# Side-chain swaps in a minibinder against ribosomal RNA methyltransferase H

The target was ribosomal RNA large subunit methyltransferase H from Burkholderia mallei.

Target sequence: MKLHIVAVGHKMPGWIASGFDEYAKRMPPELRIELREVKPELRSGSRTADSVMAAEQQRIEAALPKNARVVALDERGRDWTTMQLAQALPAWQQDGRDVAFVIGGADGLAPALKSRAELLLRVSSLTLPHGMVRVLLAEQLYRAWSITQNHPYHRA

Starting minibinder sequence: SNAAFYVKALMGASEQQVKLLADFLARFLDDKDAKEISKLLDKYEKGNKAQRVEVLKEIVAVVENSKSKLAKLILQYLMEHLAARQ

Predicted structure:
Amino acid sequence: MKLHIVAVGHKMPGWIASGFDEYAKRMPPELRIELREVKPELRSGSRTADSVMAAEQQRIEAALPKNARVVALDERGRDWTTMQLAQALPAWQQDGRDVAFVIGGADGLAPALKSRAELLLRVSSLTLPHGMVRVLLAEQLYRAWSITQNHPYHRA
Amino acid sequence: SNAAFYVKALMGASEQQVKLLADFLARFLDDKDAKEISKLLDKYEKGNKAQRVEVLKEIVAVVENSKSKLAKLILQYLMEHLAARQ
Repeated sequence: MKLHIVAVGHKMPGWIASGFDEYAKRMPPELRIELREVKPELRSGSRTADSVMAAEQQRIEAALPKNARVVALDERGRDWTTMQLAQALPAWQQDGRDVAFVIGGADGLAPALKSRAELLLRVSSLTLPHGMVRVLLAEQLYRAWSITQNHPYHRA
Repeated sequence: SNAAFYVKALMGASEQQVKLLADFLARFLDDKDAKEISKLLDKYEKGNKAQRVEVLKEIVAVVENSKSKLAKLILQYLMEHLAARQ
């Protein structure tokens, strides 16, 4: 099973890429993380937040793997602990579909994309700068996997 | 040194936010420094306000004195973001 992260945002500071890779590279082959960056919608003119989110949704959907379980990251999503995420990983592996985590741009995810998602998840109560959500998610996925393996990394 | 600025920003944050930040920063430190952060976070959770100020100074010092350039950049970025929202 691959863990896809489809994230709105290009041209992130290099240390964001380094922070993300620090944890993505530690994942086992059966839970490989793949990042797909999607171009943000330009904020020129009088575009509404809904218009921006709709354009970004189309790009996200084009980048989604076929027949994947969609997990949307949303500030109004469920507050899962790392233990709950660790409990979900084996169940997702048994299902057999890849998992795609979707991270919106500055305006968030379009409602239609959120209604399509099988899970809305909140990874942090801290409002993070754009681009940090993917770094936190990669760390949380690695920590969740380490729990399933009783690996000494985890501290939950 | 930005240490005083960072401590002020952290004192304005909730206990949960401080824990999340410290745990996150620890992921980018070597084992020795990460263990020190975990120990300091326990002291932070149990401390009164004055004790928390001193412990936060120690947490910032562990990150700033570390060999991890990445952890220092993350600390600066998050603290500037955290302070801007206060």

All structures and binding changes described here were predicted by computation, and none was checked by experiment.

1. The first mutant carried Q17I in the binder's helix 2, where the glutamine rested against target L126. Predicted binding was reduced relative to the starting design, which remained the running best. The mutant could not be placed reliably on the target, so there were no trustworthy contacts to explain the loss.

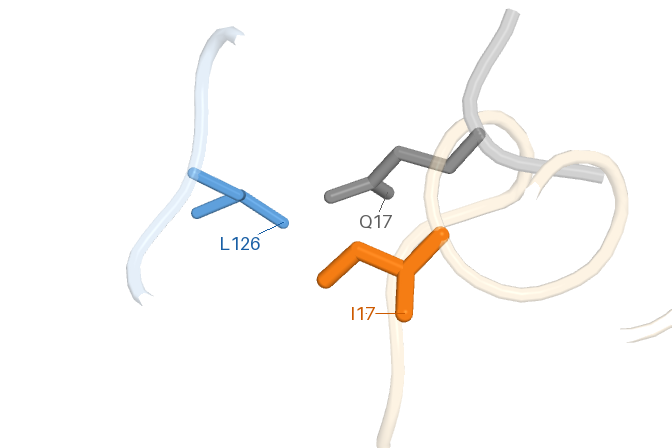
Q17I beside target L126, with the old side chain in gray, the new one in orange and target residues in blue. Each close-up shows one of several predicted models, with close polar atoms joined by dashes; some don't hold up in repeat predictions, and the text doesn't count them.

2. Y77W enlarged an aromatic residue in binder helix 5 that lay against target W15, P129 and M132. The swap left predicted binding essentially unchanged and was not kept. The modelled position of this mutant was uncertain, leaving it unclear how the larger ring would sit.

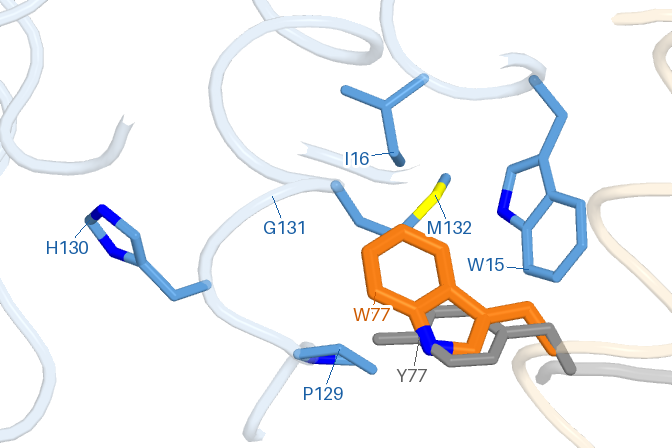
Y77W among target W15, I16 and the stretch from P129 to M132.

3. F24I replaced a ring in binder helix 2 that touched target M132, V135 and L136. Predicted binding was greatly improved, and this mutant became the running best. The isoleucine kept only the contact with target L136, which binder F28 now reached too. Binder A26 gained a backbone hydrogen bond to target R155. Binder R27 moved its backbone hydrogen bond from target Y23 to R143, losing both a salt bridge with target E139 and a close approach to the like charge of R143. The smaller, branched side chain probably let the helix settle more comfortably.

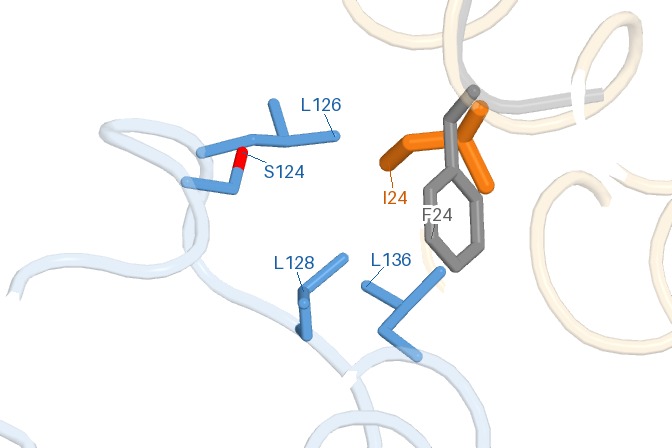
F24I with target S124, L126, L128 and L136, the old binder overlaid on the new pose.

4. A26D put an acid in binder helix 2, where the alanine made a backbone hydrogen bond to target R155. This reduced predicted binding, so the alanine stayed. The aspartate preserved the hydrogen bond but formed no salt bridge with the arginine, while binder D31 lost contact with target R155 and binder L21 with target L126. The added charge may have disturbed its neighbours without finding a partner of its own.

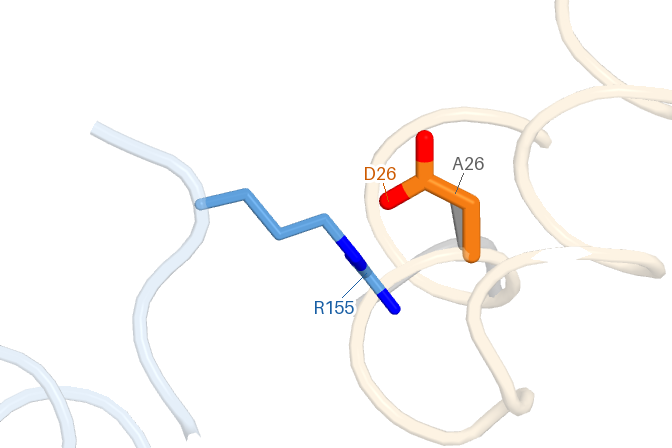
A26D next to target R155.

5. In binder helix 2, R27W replaced the arginine that leaned on target E139 and made a backbone hydrogen bond to target R143. Predicted binding was sharply reduced. The tryptophan lay against target Y23, L136 and E139, and its backbone bond went to Y23. Binder I24 and F28 both left target L136, the former meeting target L128 and the latter target G19 and E22, and binder A26 lost its bond to target R155. The bulky ring seemed to undo much of the arrangement that had come with F24I.

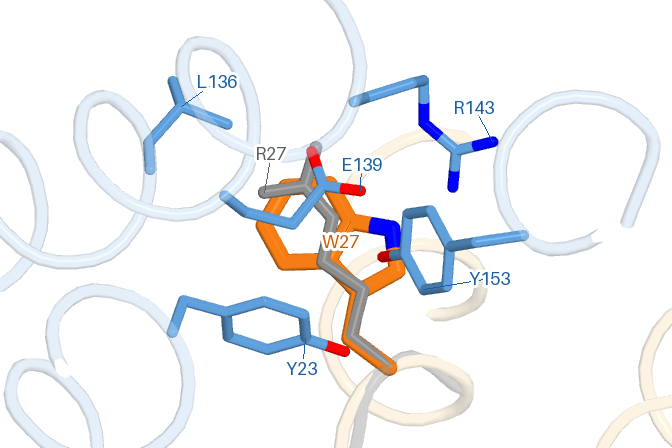
R27W with target Y23, L136, E139, R143 and Y153, the old binder overlaid on the new pose.

6. Q16N shortened a residue in binder helix 2 that only grazed target S125. There was no appreciable change in predicted binding, and the running best stood. The asparagine had no consistent contact with the target, suggesting that this position contributed little with either amide.

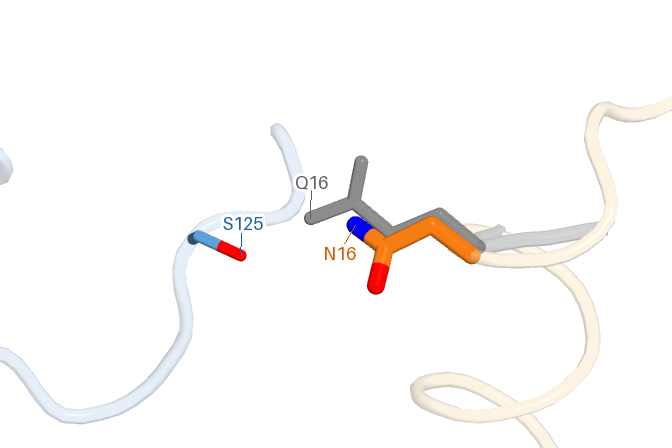
Q16N near target S125.

7. I24V trimmed one carbon from the binder isoleucine that sat against target L136. The mutant had reduced predicted binding and was set aside. Valine made only glancing contact with target L128, M132 and L136. Binder Q17, L20 and L21 all came off target L126, with Q17 and L20 moving to target T127. Taken with the phenylalanine result, this suggested a narrow size preference, with the ring too bulky and valine too short.

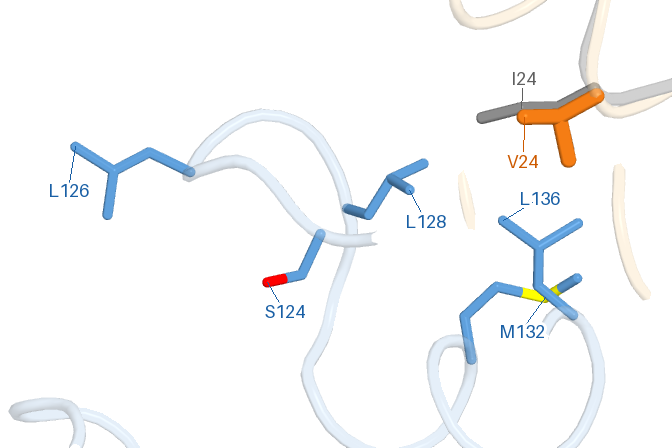
I24V among target S124, L126, L128, M132 and L136.

8. L20G removed a side chain in binder helix 2 that touched target L126. Predicted binding held about level, and the swap was not carried forward. Glycine just brushed target S125 and L126. Binder L21 also lost target L126, and two backbone bonds to target R155 disappeared. However, binder I24 picked up L126 and binder R27 gained a hydrogen bond to target Q140, which may have offset the losses.

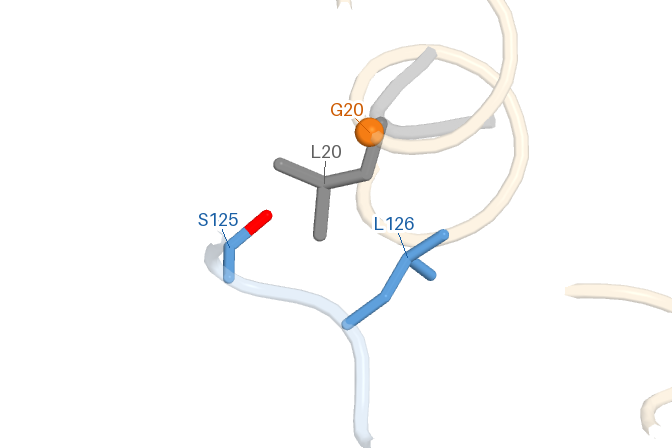
L20G beside target S125 and L126.

9. I74V shortened a residue in binder helix 5 that nestled against target W15 and M132. The result was a large reduction in predicted binding. Valine still touched both partners, but binder Q17, L20 and L21 lost target L126, while binder F28 gained target M132 and binder D30 and D31 reached target A156. Isoleucine's extra carbon may have held the whole binder at an angle that let helix 2 meet the target loop around L126.

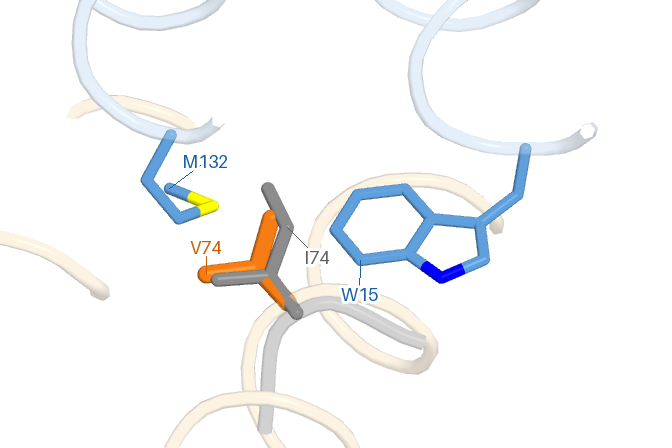
I74V against target W15 and M132.

10. R85L exchanged a charged side chain for a hydrophobic one in binder helix 5, at a spot in light contact with target T127. Predicted binding was effectively unchanged, so the arginine remained. Leucine found no lasting partner. Binder R27 gained hydrogen bonds to target Q140 and Y153, and binder L20 lost target L126. Position 85 was probably too peripheral to matter much.

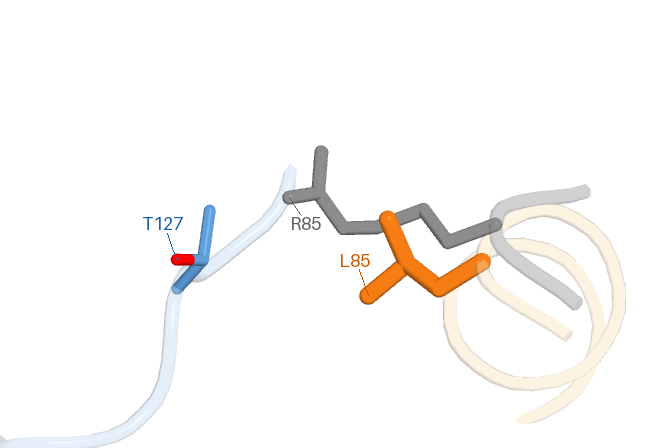
R85L near target T127.

11. In binder helix 3, A34R lengthened a residue that skimmed target R155. The mutant was about even with the running best in predicted binding and was not adopted. The arginine touched target A156 and hydrogen-bonded to its backbone, but also came close to the positive charge of target R143. That repulsion, along with lost backbone bonds from binder A26, R27 and L29, plausibly cancelled the benefit.

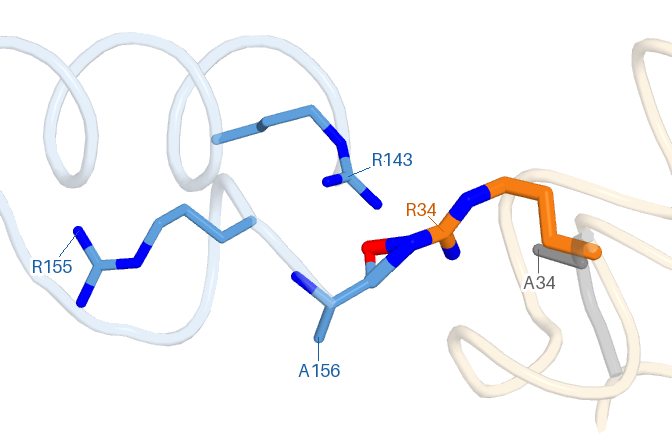
A34R with target R143, R155 and A156.

12. L21F introduced a ring into binder helix 2 where the leucine met target L126. Predicted binding was strongly reduced. The phenylalanine lay on target T127 and L128 instead, and its neighbours followed: binder Q17 moved to T127, and binder L20 and I24 to L128. Their former contacts with target L126 and L136 were gone, so the ring appeared to have pushed the helix out of register.

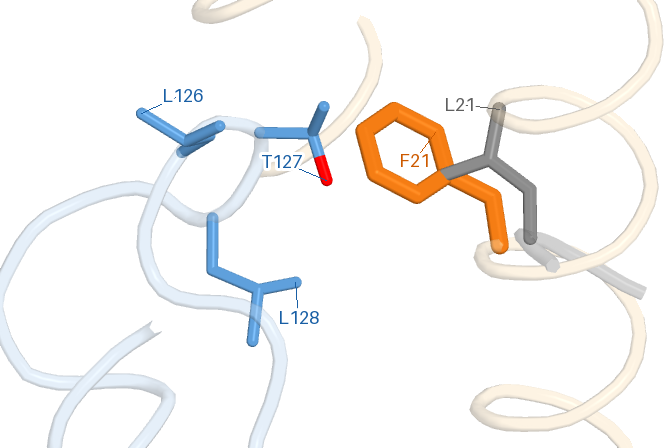
L21F along target L126, T127 and L128.

13. L73K placed a charge in binder helix 5, where the leucine lay against target W15. This improved predicted binding, and the swap joined F24I in the running best. Lysine still touched W15, while binder A26, L29 and D31 lost their interactions with target R155, so the contacts did not explain the gain. One possibility is that lysine's carbon chain covered the tryptophan while its charged tip faced water.

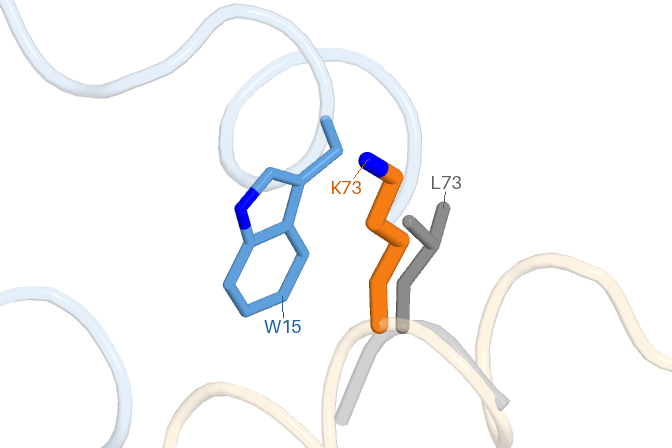
L73K against target W15.

14. L21W put the largest aromatic side chain in place of the binder leucine on target L126. Predicted binding was reduced against the new running best. Despite its size, tryptophan scarcely reached L126. Binder I24 also lost target L136, which binder R27 touched instead. As with phenylalanine, a ring here seemed to dislodge I24 from its partner.

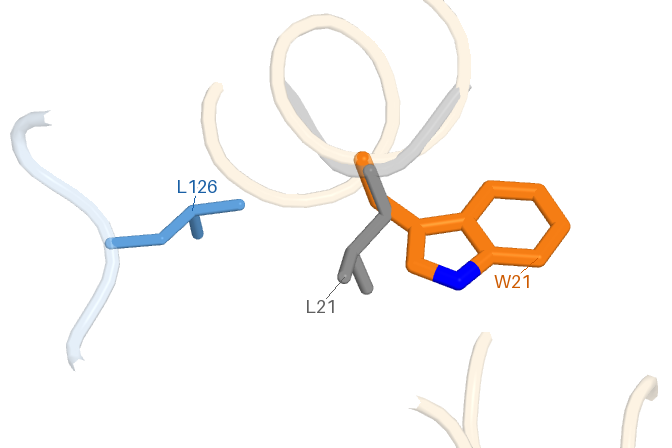
L21W beside target L126.

15. L21D gave the same binder position, facing target L126, a short acidic side chain. Here too predicted binding was reduced. Aspartate made no stable target contact, binder R27 lost target E139, and the hydrogen bond to the backbone of target T127 passed from binder H81 to R85. A carboxylate is costly to pull out of water and was probably a poor partner for the target leucine.

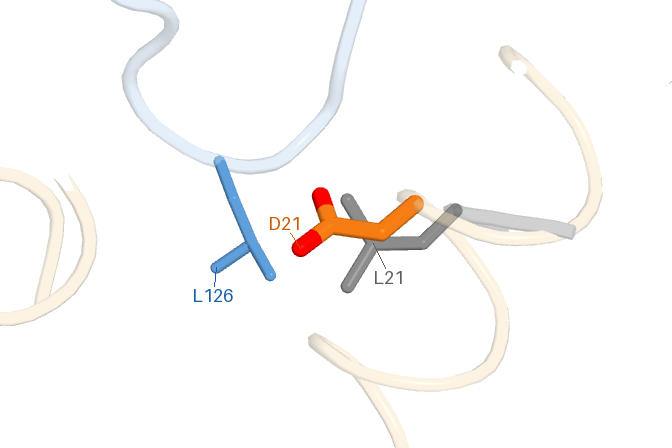
L21D near target L126.

16. L21V replaced that binder leucine, again opposite target L126, with a smaller hydrophobic residue. Predicted binding stayed much the same, and leucine was retained. Valine touched L126 only lightly, but binder L20 gained target S125, and binder A26 and L29 recovered their backbone bonds to target R155. The position apparently tolerated a smaller aliphatic group more readily than a ring or an acid.

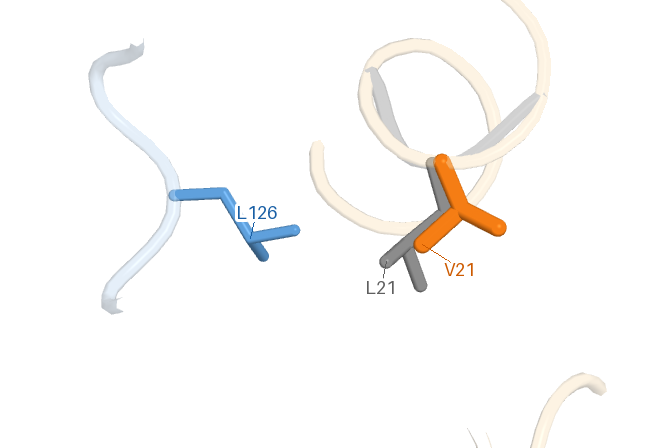
L21V next to target L126.

17. Y77S removed the ring from a residue in binder helix 5 that by now touched target W15, I16, P129, H130 and M132 and hydrogen-bonded to the H130 backbone. Predicted binding was slightly improved, and the swap entered the running best. Serine kept only the W15 contact, while binder L70 gained target V135 and binder H81 settled against target T127. Since tryptophan had earlier made little difference, a ring here may have offered no net benefit, and removing it perhaps let neighbours move closer.

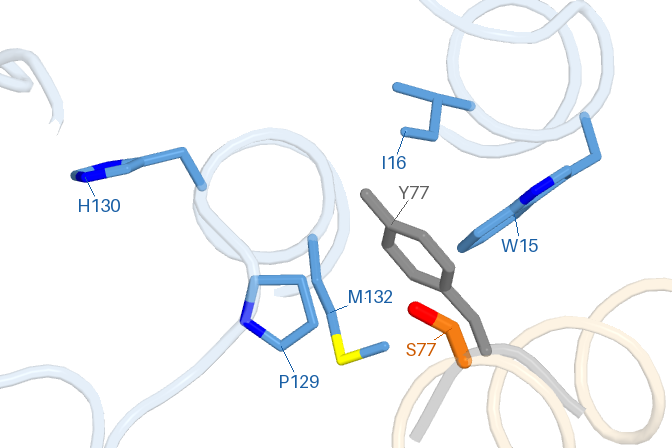
Y77S among target W15, I16, P129, H130 and M132.

18. D30S took a charge out of the binder loop following helix 2, where the aspartate brushed target R155. Predicted binding was about unchanged, and the swap was not kept. Serine made the same faint contact, suggesting that the acid had gained little from the nearby arginine.

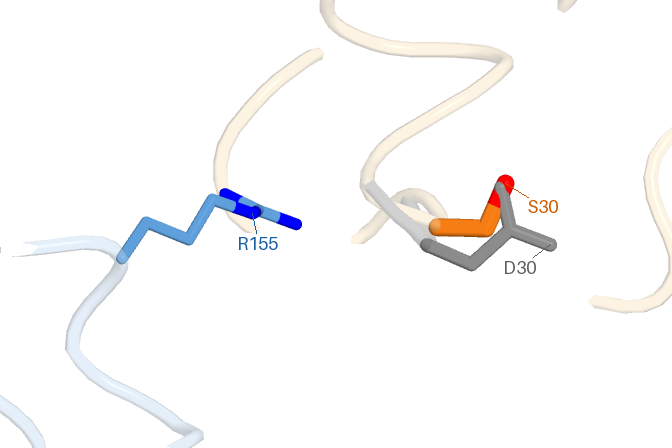
D30S near target R155.

The best design overall combined F24I, L73K and Y77S. Its predicted binding was greatly improved over the start, and its interface was modelled with confidence.

Final minibinder sequence: SNAAFYVKALMGASEQQVKLLADILARFLDDKDAKEISKLLDKYEKGNKAQRVEVLKEIVAVVENSKSKLAKKILQSLMEHLAARQ

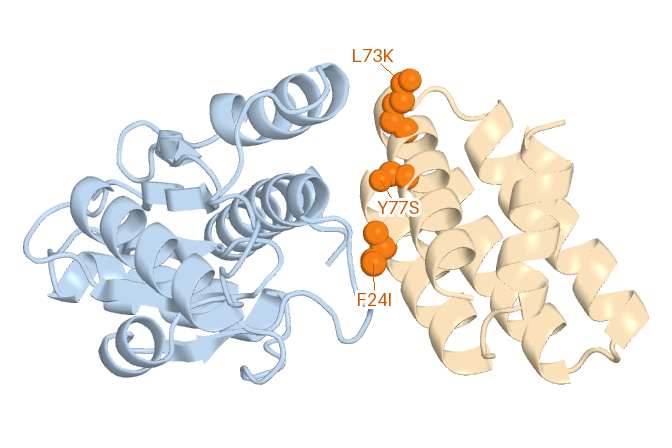
The whole final complex, with the target in pale blue, the binder in pale orange and side chains that differ from the start as orange spheres.

The predictions favored a binder that laid two helices across a largely hydrophobic surface, using side chains of closely matched size. On helix 2, isoleucine suited position 24, opposite target L136, better than phenylalanine or valine. Binder Q17, L20 and L21 gathered around target L126, and each mutant that lost all three contacts had reduced predicted binding. Glutamine was preferred to isoleucine at 17, and leucine or valine suited 21, whereas 20 tolerated even glycine. Binder F28 covered target Y23, V135, L136 and E139 but was never varied.

On helix 5, the predictions favored isoleucine at 74 against target W15 and M132, lysine over leucine at 73 and, slightly, serine over tyrosine at 77. Binder L70, L78 and H81 completed that face, and binder D31 in helix 3 formed a salt bridge with target R155, though none of these was swapped. The swaps at binder positions 16, 30, 34 and 85 made little difference. The changes to avoid, by these predictions, were rings at binder positions 21, 24 and 27, aspartate at 21 or 26, and shortening either I24 or I74 to valine.